The target is an Apea-like HEPN domain-containing protein from Alphaproteobacteria: MLFEINAVSPRNFSTRKQWLQNVLDEAVDKENSTLSDMNLNSRAAALMLEAMRVFCVGNWISTLIVSQATIDAALWGEDELHGINTNKLRTDADYVWLRNRRNTILHSVPEVTPITLHDFNLENESLEKDAKRALLLTIRGLTSFLY

The starting binder is a 126-residue nanobody (VHH): QVQLVESGGGLVQAGGSLRLSCAASGRTLSTNVVGWFRQAPGKEREIVGAISASGRYTYYADSVRGRVTISRDYAQNTVYLQMNSLKPEDTAVYYCAAALFWFLLVLLLEGAYDYWGQGTQVTVSS

A model of the two together, with the target as the first chain:
């Protein structure tokens, strides 16, 4: 048997929740100062919630995909500065990395080893690190670029 | 299994005050964001305010800002909504709800709250 579907351990969930709450707490003063001017559409807000939930249960691939989807949803139809600096979300090297990392999950990319079933069998710390980075970038991009 | 129970609702005259309580059983609320929502007859449920797990951060909707205060009592595992200068427009069923994260971009979404109370009626007479 290759896999068993198991519930997430309460300890792992709590550790991930605390890490994520610390990231959100670092953004809270900036978020509060611009909340009334923020025009984050409900689709992007829902995807942000989904990304946070799948991270806590340890779904690293899902975290990466939904994090980029959140950025895409925030940028959809938005060329204006309604509290989000869309130019940085499109062109900054960190956000280029996030888009490229999502693409290596979804598509064949020359010279890049694709994610396979083998990666699940090996306890993938690299995927966890990428998921943390993706979520951090998404939270910062939606809050730190408001000015 | 967490159960949330609101109490303290009732009939009050305009200009009066009322304190609602949200008590949890089964698990502590000390690690949760608690939000208060209300639903007037024929209207959509709306946020009234929220308090972070640490109690350090609060949010209040514009319709109630300056008239309500949310506080926590960790020893009693209870969150309070103090409402002052009550108006007939404040008549509604009031719900408490618990969420995992303090993140204002999503705290207005009902879907961010994993546990809900049954509600308590507040009626403000003219």

The target site is largely helical. It combines hydrophobic residues (Leu24, Val28, Ala45, Leu49, Met52, Leu142), charged ones (Lys17, Asp25, Asp29, Arg53) and a loop from Met38 to Asn41. Numbering is sequential along each chain and follows no antibody scheme. All structures and outcomes are computed predictions, with nothing measured in the laboratory. Each round mutates the best design so far, called the parent.

In round 1, assuming the binder acquires F103Q+L104F+A112G in CDR3, the complex is predicted to be less stable. Neither the starting design nor this variant can be placed reliably on the target, so contacts offer no explanation.

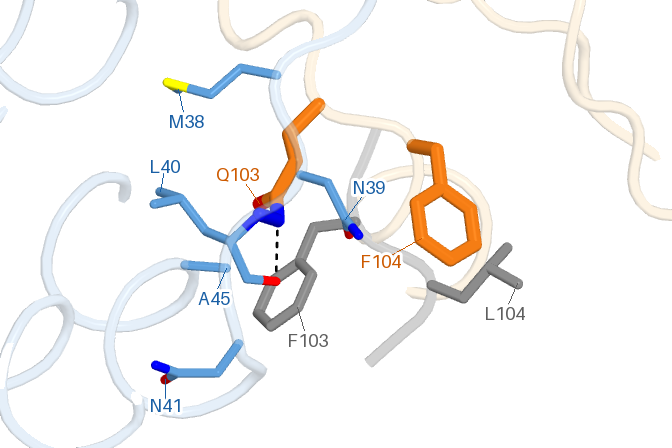
F103Q+L104F near target Met38, Leu40 and Ala45, with the parent overlaid on the variant's pose (old side chains gray, new ones orange, target residues blue). Only one of the repeated predictions is pictured each time, with dashes for its possible hydrogen bonds; the text follows the consensus of the predictions, so the two can differ.

Following W102N+L109F+A112R in round 2, the modelled complex is less stable than the parent's. These CDR3 mutations also leave the binding geometry uncertain.

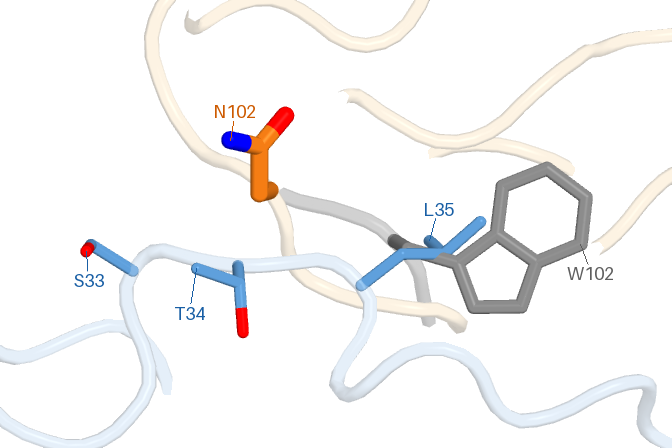
W102N near target Ser33, Thr34 and Leu35, with the parent overlaid.

The round 3 variant, Y57F+F103L, may well bind less tightly than the parent, according to the prediction. It removes a CDR2 hydroxyl and a CDR3 aromatic ring, with no dependable contacts to interpret.

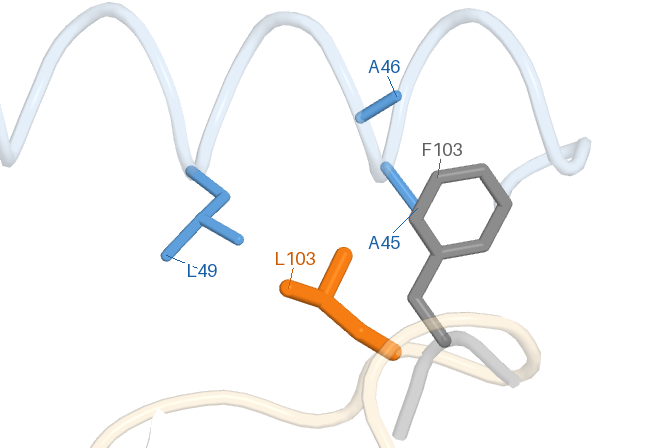
F103L near target Ala45, Ala46 and Leu49, with the parent overlaid.

If the binder acquires Y57R+F103S+G111I, as in round 4, the complex is expected to be less stable. Its placement is still unresolved, and the starting design remains the parent.

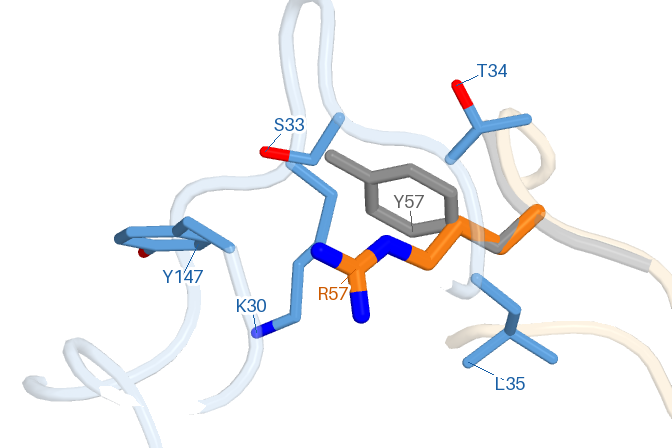
Y57R near target Lys30, Ser33 and Tyr147, with the parent overlaid.

Following Y57R+V106L+L109H in round 5, the complex is predicted to be far more stable, and this variant becomes the parent. The binder now has a defined pose. In CDR2, Arg57 forms salt bridges with target Asp25 and Asp29. In CDR3, Leu106 lies against target Ala45 and Leu49, while His109 rests on Ala45 and hydrogen-bonds to the backbone of target Leu40. Leucine plausibly reaches further across the hydrophobic helix than valine, and histidine offers a hydrogen bond that a leucine side chain cannot, but the contributions are not separated.

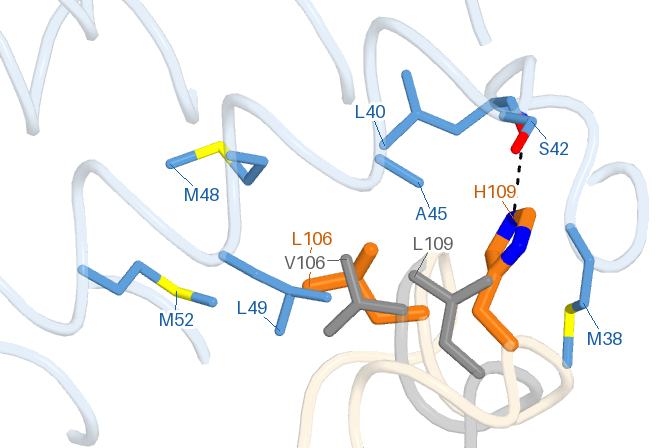
V106L+L109H with target Leu40, Ala45 and Leu49.

In round 6, the T31Y+W102N variant is predicted to bind far less tightly than the parent. The backbone hydrogen bond from CDR1 Thr31 to target Lys17 disappears, and Tyr31 finds no lasting partner. Asn102 keeps the backbone bond to target Gln21, but binder Phe101 loses Gln21 and binder Arg57 loses target Asp25, suggesting that the loops shift.

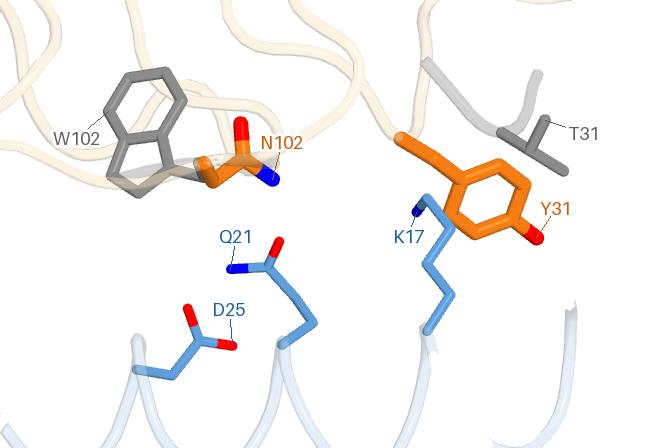
T31Y+W102N with target Lys17, Gln21 and Asp25.

Assuming the binder takes on L100Q+W102Y+L105R in round 7, the computed complex is less stable. Gln100 still engages target Lys17 but gives up Phe13, while Tyr102 keeps the backbone bond to target Gln21. Leu105 lies among target Leu40, Leu142 and Tyr147; Arg105 hydrogen-bonds to the backbone of target Met38 and Leu142 but loses Tyr147. Polar groups may be costly to bury at these positions.

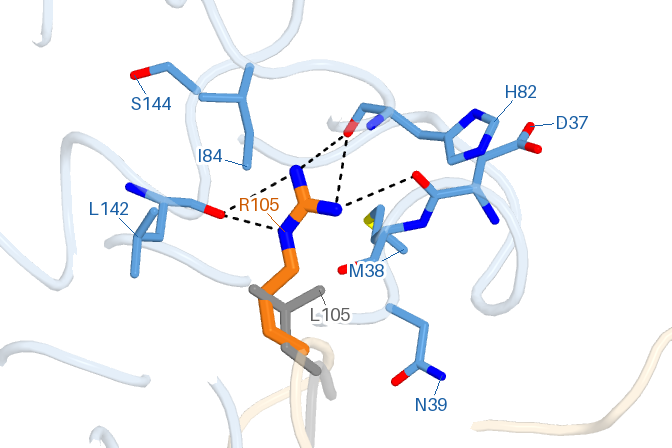
L105R with target Asp37, Met38 and Leu142.

After R57V+D114Q in round 8, the modelled complex is about equally stable, and the parent is kept. Salt bridges vanish between binder Arg57 and target Asp25 and Asp29, and between binder Asp114 and target Arg53. Either they add little, or new contacts compensate, from binder Leu105 to target Thr143 and from binder His109 to target Asn39.

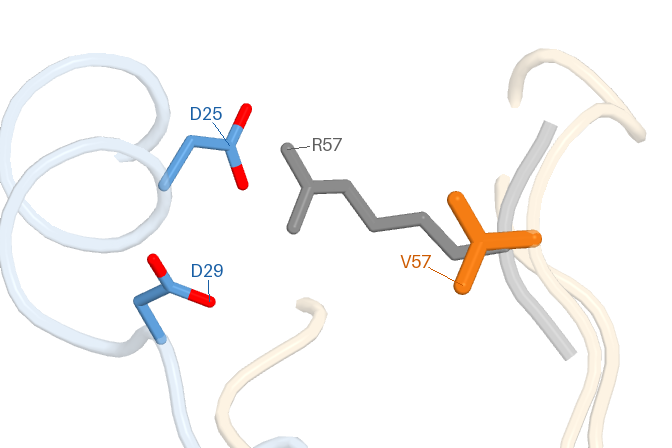
R57V with target Asp25 and Asp29.

The round 9 variant, L100W+F103Y+L105W, is expected to bind less tightly than the parent. Trp100 retains leucine's partners, Tyr103 trades target Met48 and Thr143 for Val28 and Met52, and Trp105 spreads onto target Met38, Thr143 and Leu146 while leaving Tyr147. The added bulk may displace neighbours, since binder His109 loses its bond to target Leu40 and binder Ala112 leaves target Leu49.

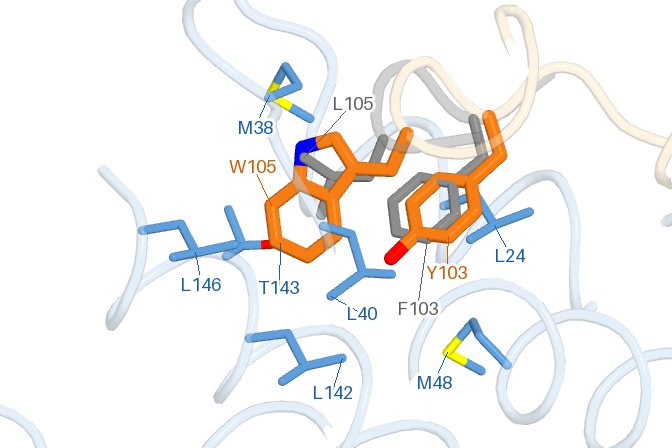
F103Y+L105W with target Leu24, Leu40, Leu142 and Leu146.

Should the binder acquire R57Y+H109L+G111L, as in round 10, the complex is predicted to be far less stable. Tyr57 makes no persistent contact in place of the salt bridges. Leu109 loses the hydrogen bond to target Leu40 and only grazes Ala45. Leu111 preserves glycine's backbone bond to target Arg53, so the evident losses lie mainly at the reverted positions.

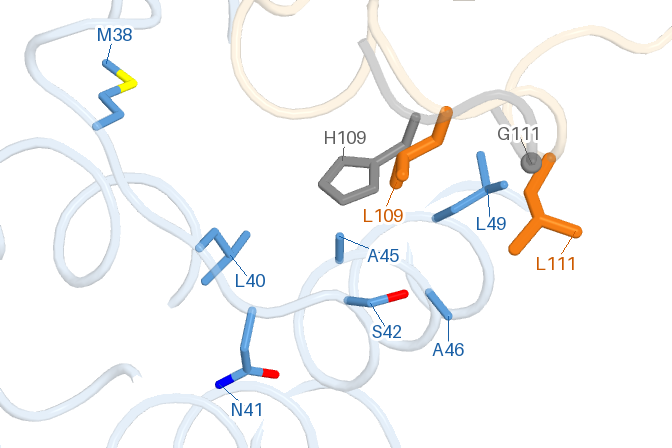
H109L+G111L with target Leu40, Ala45 and Ala46.

Following Y59R+L107A in round 11, the computed complex is far less stable and no longer has a well-defined arrangement. In the parent, Tyr59 only brushes target Ser33 and Leu107 has no consistent partner, so direct contacts do not explain the drop.

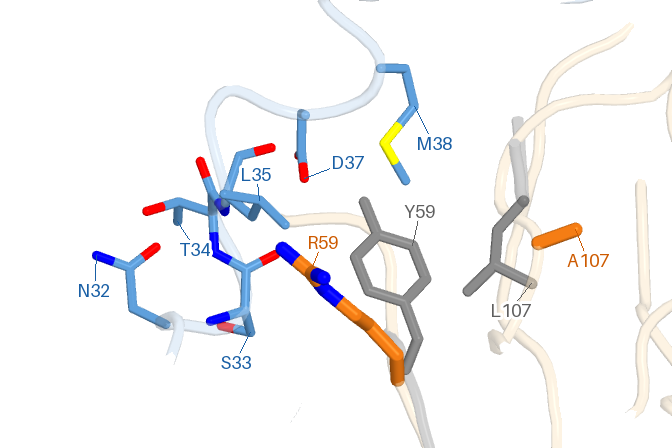
Y59R+L107A laid onto the parent's pose, near target Ser33, Leu35 and Asp37.

In round 12, the prediction is that the R57N+L105F variant may well bind as tightly as the parent, which is retained. Phe105 keeps target Leu40 and exchanges Leu142 and Tyr147 for Thr143. Asn57 forfeits the salt bridges, again suggesting that they are dispensable.

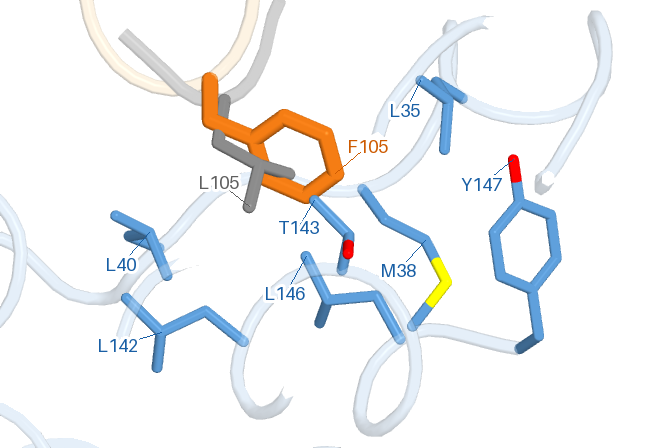
L105F with target Leu40, Leu142, Thr143 and Tyr147.

Assuming the binder acquires F101V+G111D in round 13, the complex is expected to be far less stable, with no reliable placement. The parent's Phe101 nestles among target Lys17, Leu20, Gln21, Leu24, Met52 and Cys56, a space that valine probably cannot fill. Asp111 also brings a charge close to hydrophobic surface, so either mutation could be responsible.

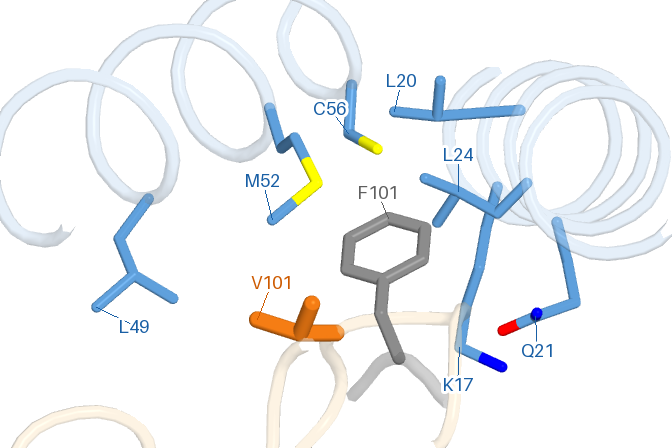
F101V laid onto the parent's pose, near target Leu20, Leu24, Met52 and Cys56.

After L105P+L106S+D114N in round 14, the modelled complex is far less stable, and its geometry becomes uncertain. The mutations remove leucines that cover target Leu40, Ala45, Leu49, Leu142 and Tyr147, along with the charge that pairs with target Arg53. Because round 8 tolerates the loss of binder Asp114, the leucine replacements are the likelier cause.

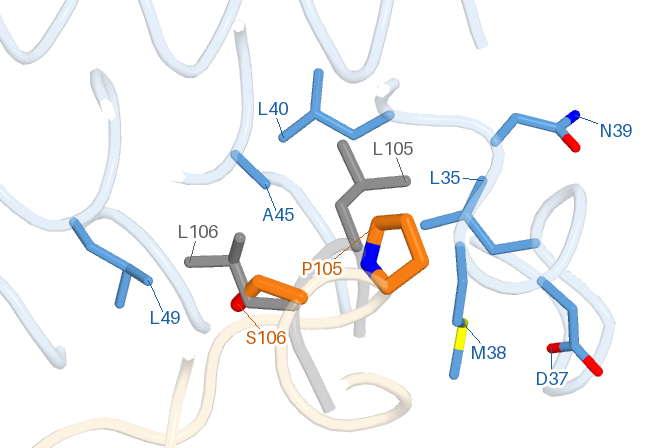
L105P+L106S laid onto the parent's pose, near target Leu40, Ala45 and Leu49.

The round 15 variant, L104P+G111L, is predicted to bind more tightly than the parent and replaces it. Pro104 keeps leucine's contacts with target Val28 and Leu35 and adds Ser36. Leu111 reaches target Ala46 while retaining the backbone bond to Arg53. Binder Leu105 gains a backbone-to-backbone hydrogen bond with target Leu40, which binder Leu106 now touches too, and binder Tyr59 meets target Ser36. Proline may hold CDR3 in a suitable shape while leucine covers more surface, though neither is tested alone.

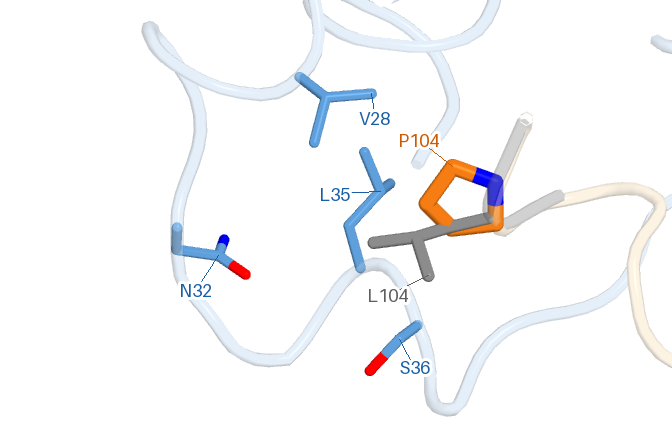
L104P with target Val28, Leu35 and Ser36.

If the binder takes on R57Y+H109L, as in round 16, the computed complex is far less stable. Tyr57 loses the salt bridges and only skims target Asp29. Leu109 stays on target Ala45 but lacks histidine's hydrogen bonds to Asn39 and Leu40. Since rounds 8 and 12 tolerate replacing binder Arg57, His109 is probably the greater loss, although a penalty specific to Tyr57 is not excluded.

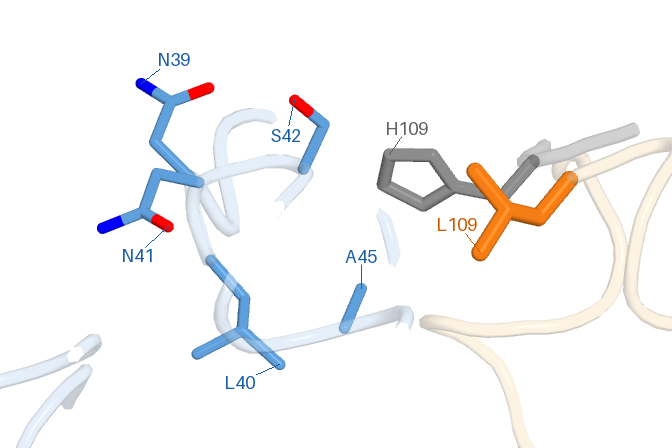
H109L with target Asn39, Leu40 and Ala45.

Following L100D+L105Y+L106V in round 17, the complex is predicted to be less stable. Asp100 gains a salt bridge to target Lys17 but loses the backbone bond to it. Tyr105 keeps its backbone pairing and reaches target Thr143 but leaves Leu35 and Leu142, while Val106 trades target Leu40 for Met48. The new charge pair apparently does not make up for the altered packing.

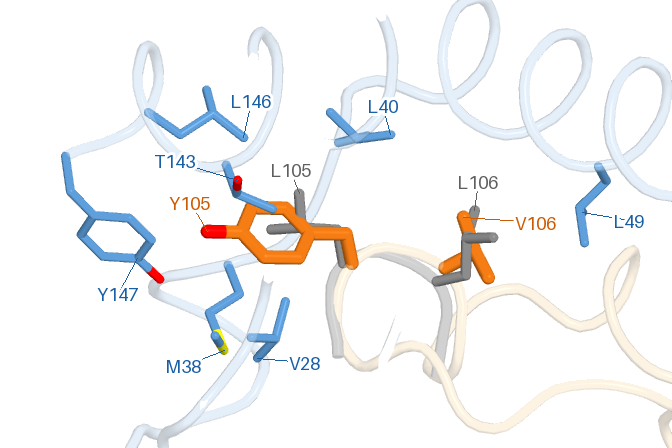
L105Y+L106V with target Met38, Leu40, Leu49 and Tyr147.

The best design is the round 15 variant, which carries Y57R+L104P+V106L+L109H+G111L and is predicted to bind far better than the starting nanobody: QVQLVESGGGLVQAGGSLRLSCAASGRTLSTNVVGWFRQAPGKEREIVGAISASGRRTYYADSVRGRVTISRDYAQNTVYLQMNSLKPEDTAVYYCAAALFWFPLLLLHELAYDYWGQGTQVTVSS

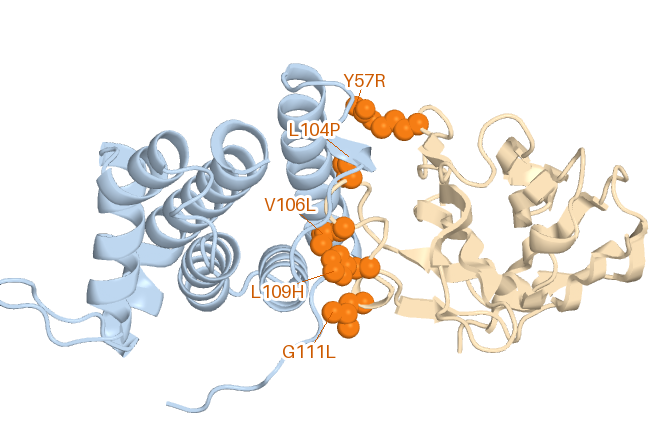
The final complex, with the target pale blue, the binder pale orange and the side chains that differ from the start as orange spheres.

For this target, the predictions favor a hydrophobic CDR3 secured by hydrogen bonds. Binder Phe101 supplies an aromatic ring among target Leu20, Leu24 and Met52, and binder Phe103 covers target Leu24 and Val28. Leucines at binder positions 105 and 106 suit the surface around target Leu40 and Leu49, with phenylalanine apparently tolerated at 105. Binder position 109 appears to need a side chain such as histidine that can hydrogen-bond to the target's loop, and binder Pro104 and Leu111 are favored as a pair. Salt bridges from binder positions 57 and 114 seem optional.

The binder changes to avoid, each seen only in combination, are small or polar replacements at 100, 101, 105 and 106, several enlarged side chains in CDR3 at once, and leucine at 109 with tyrosine at 57. The pairs T31Y+W102N and Y59R+L107A are also strongly disfavored, so a side chain with little modelled target contact is not necessarily free to change.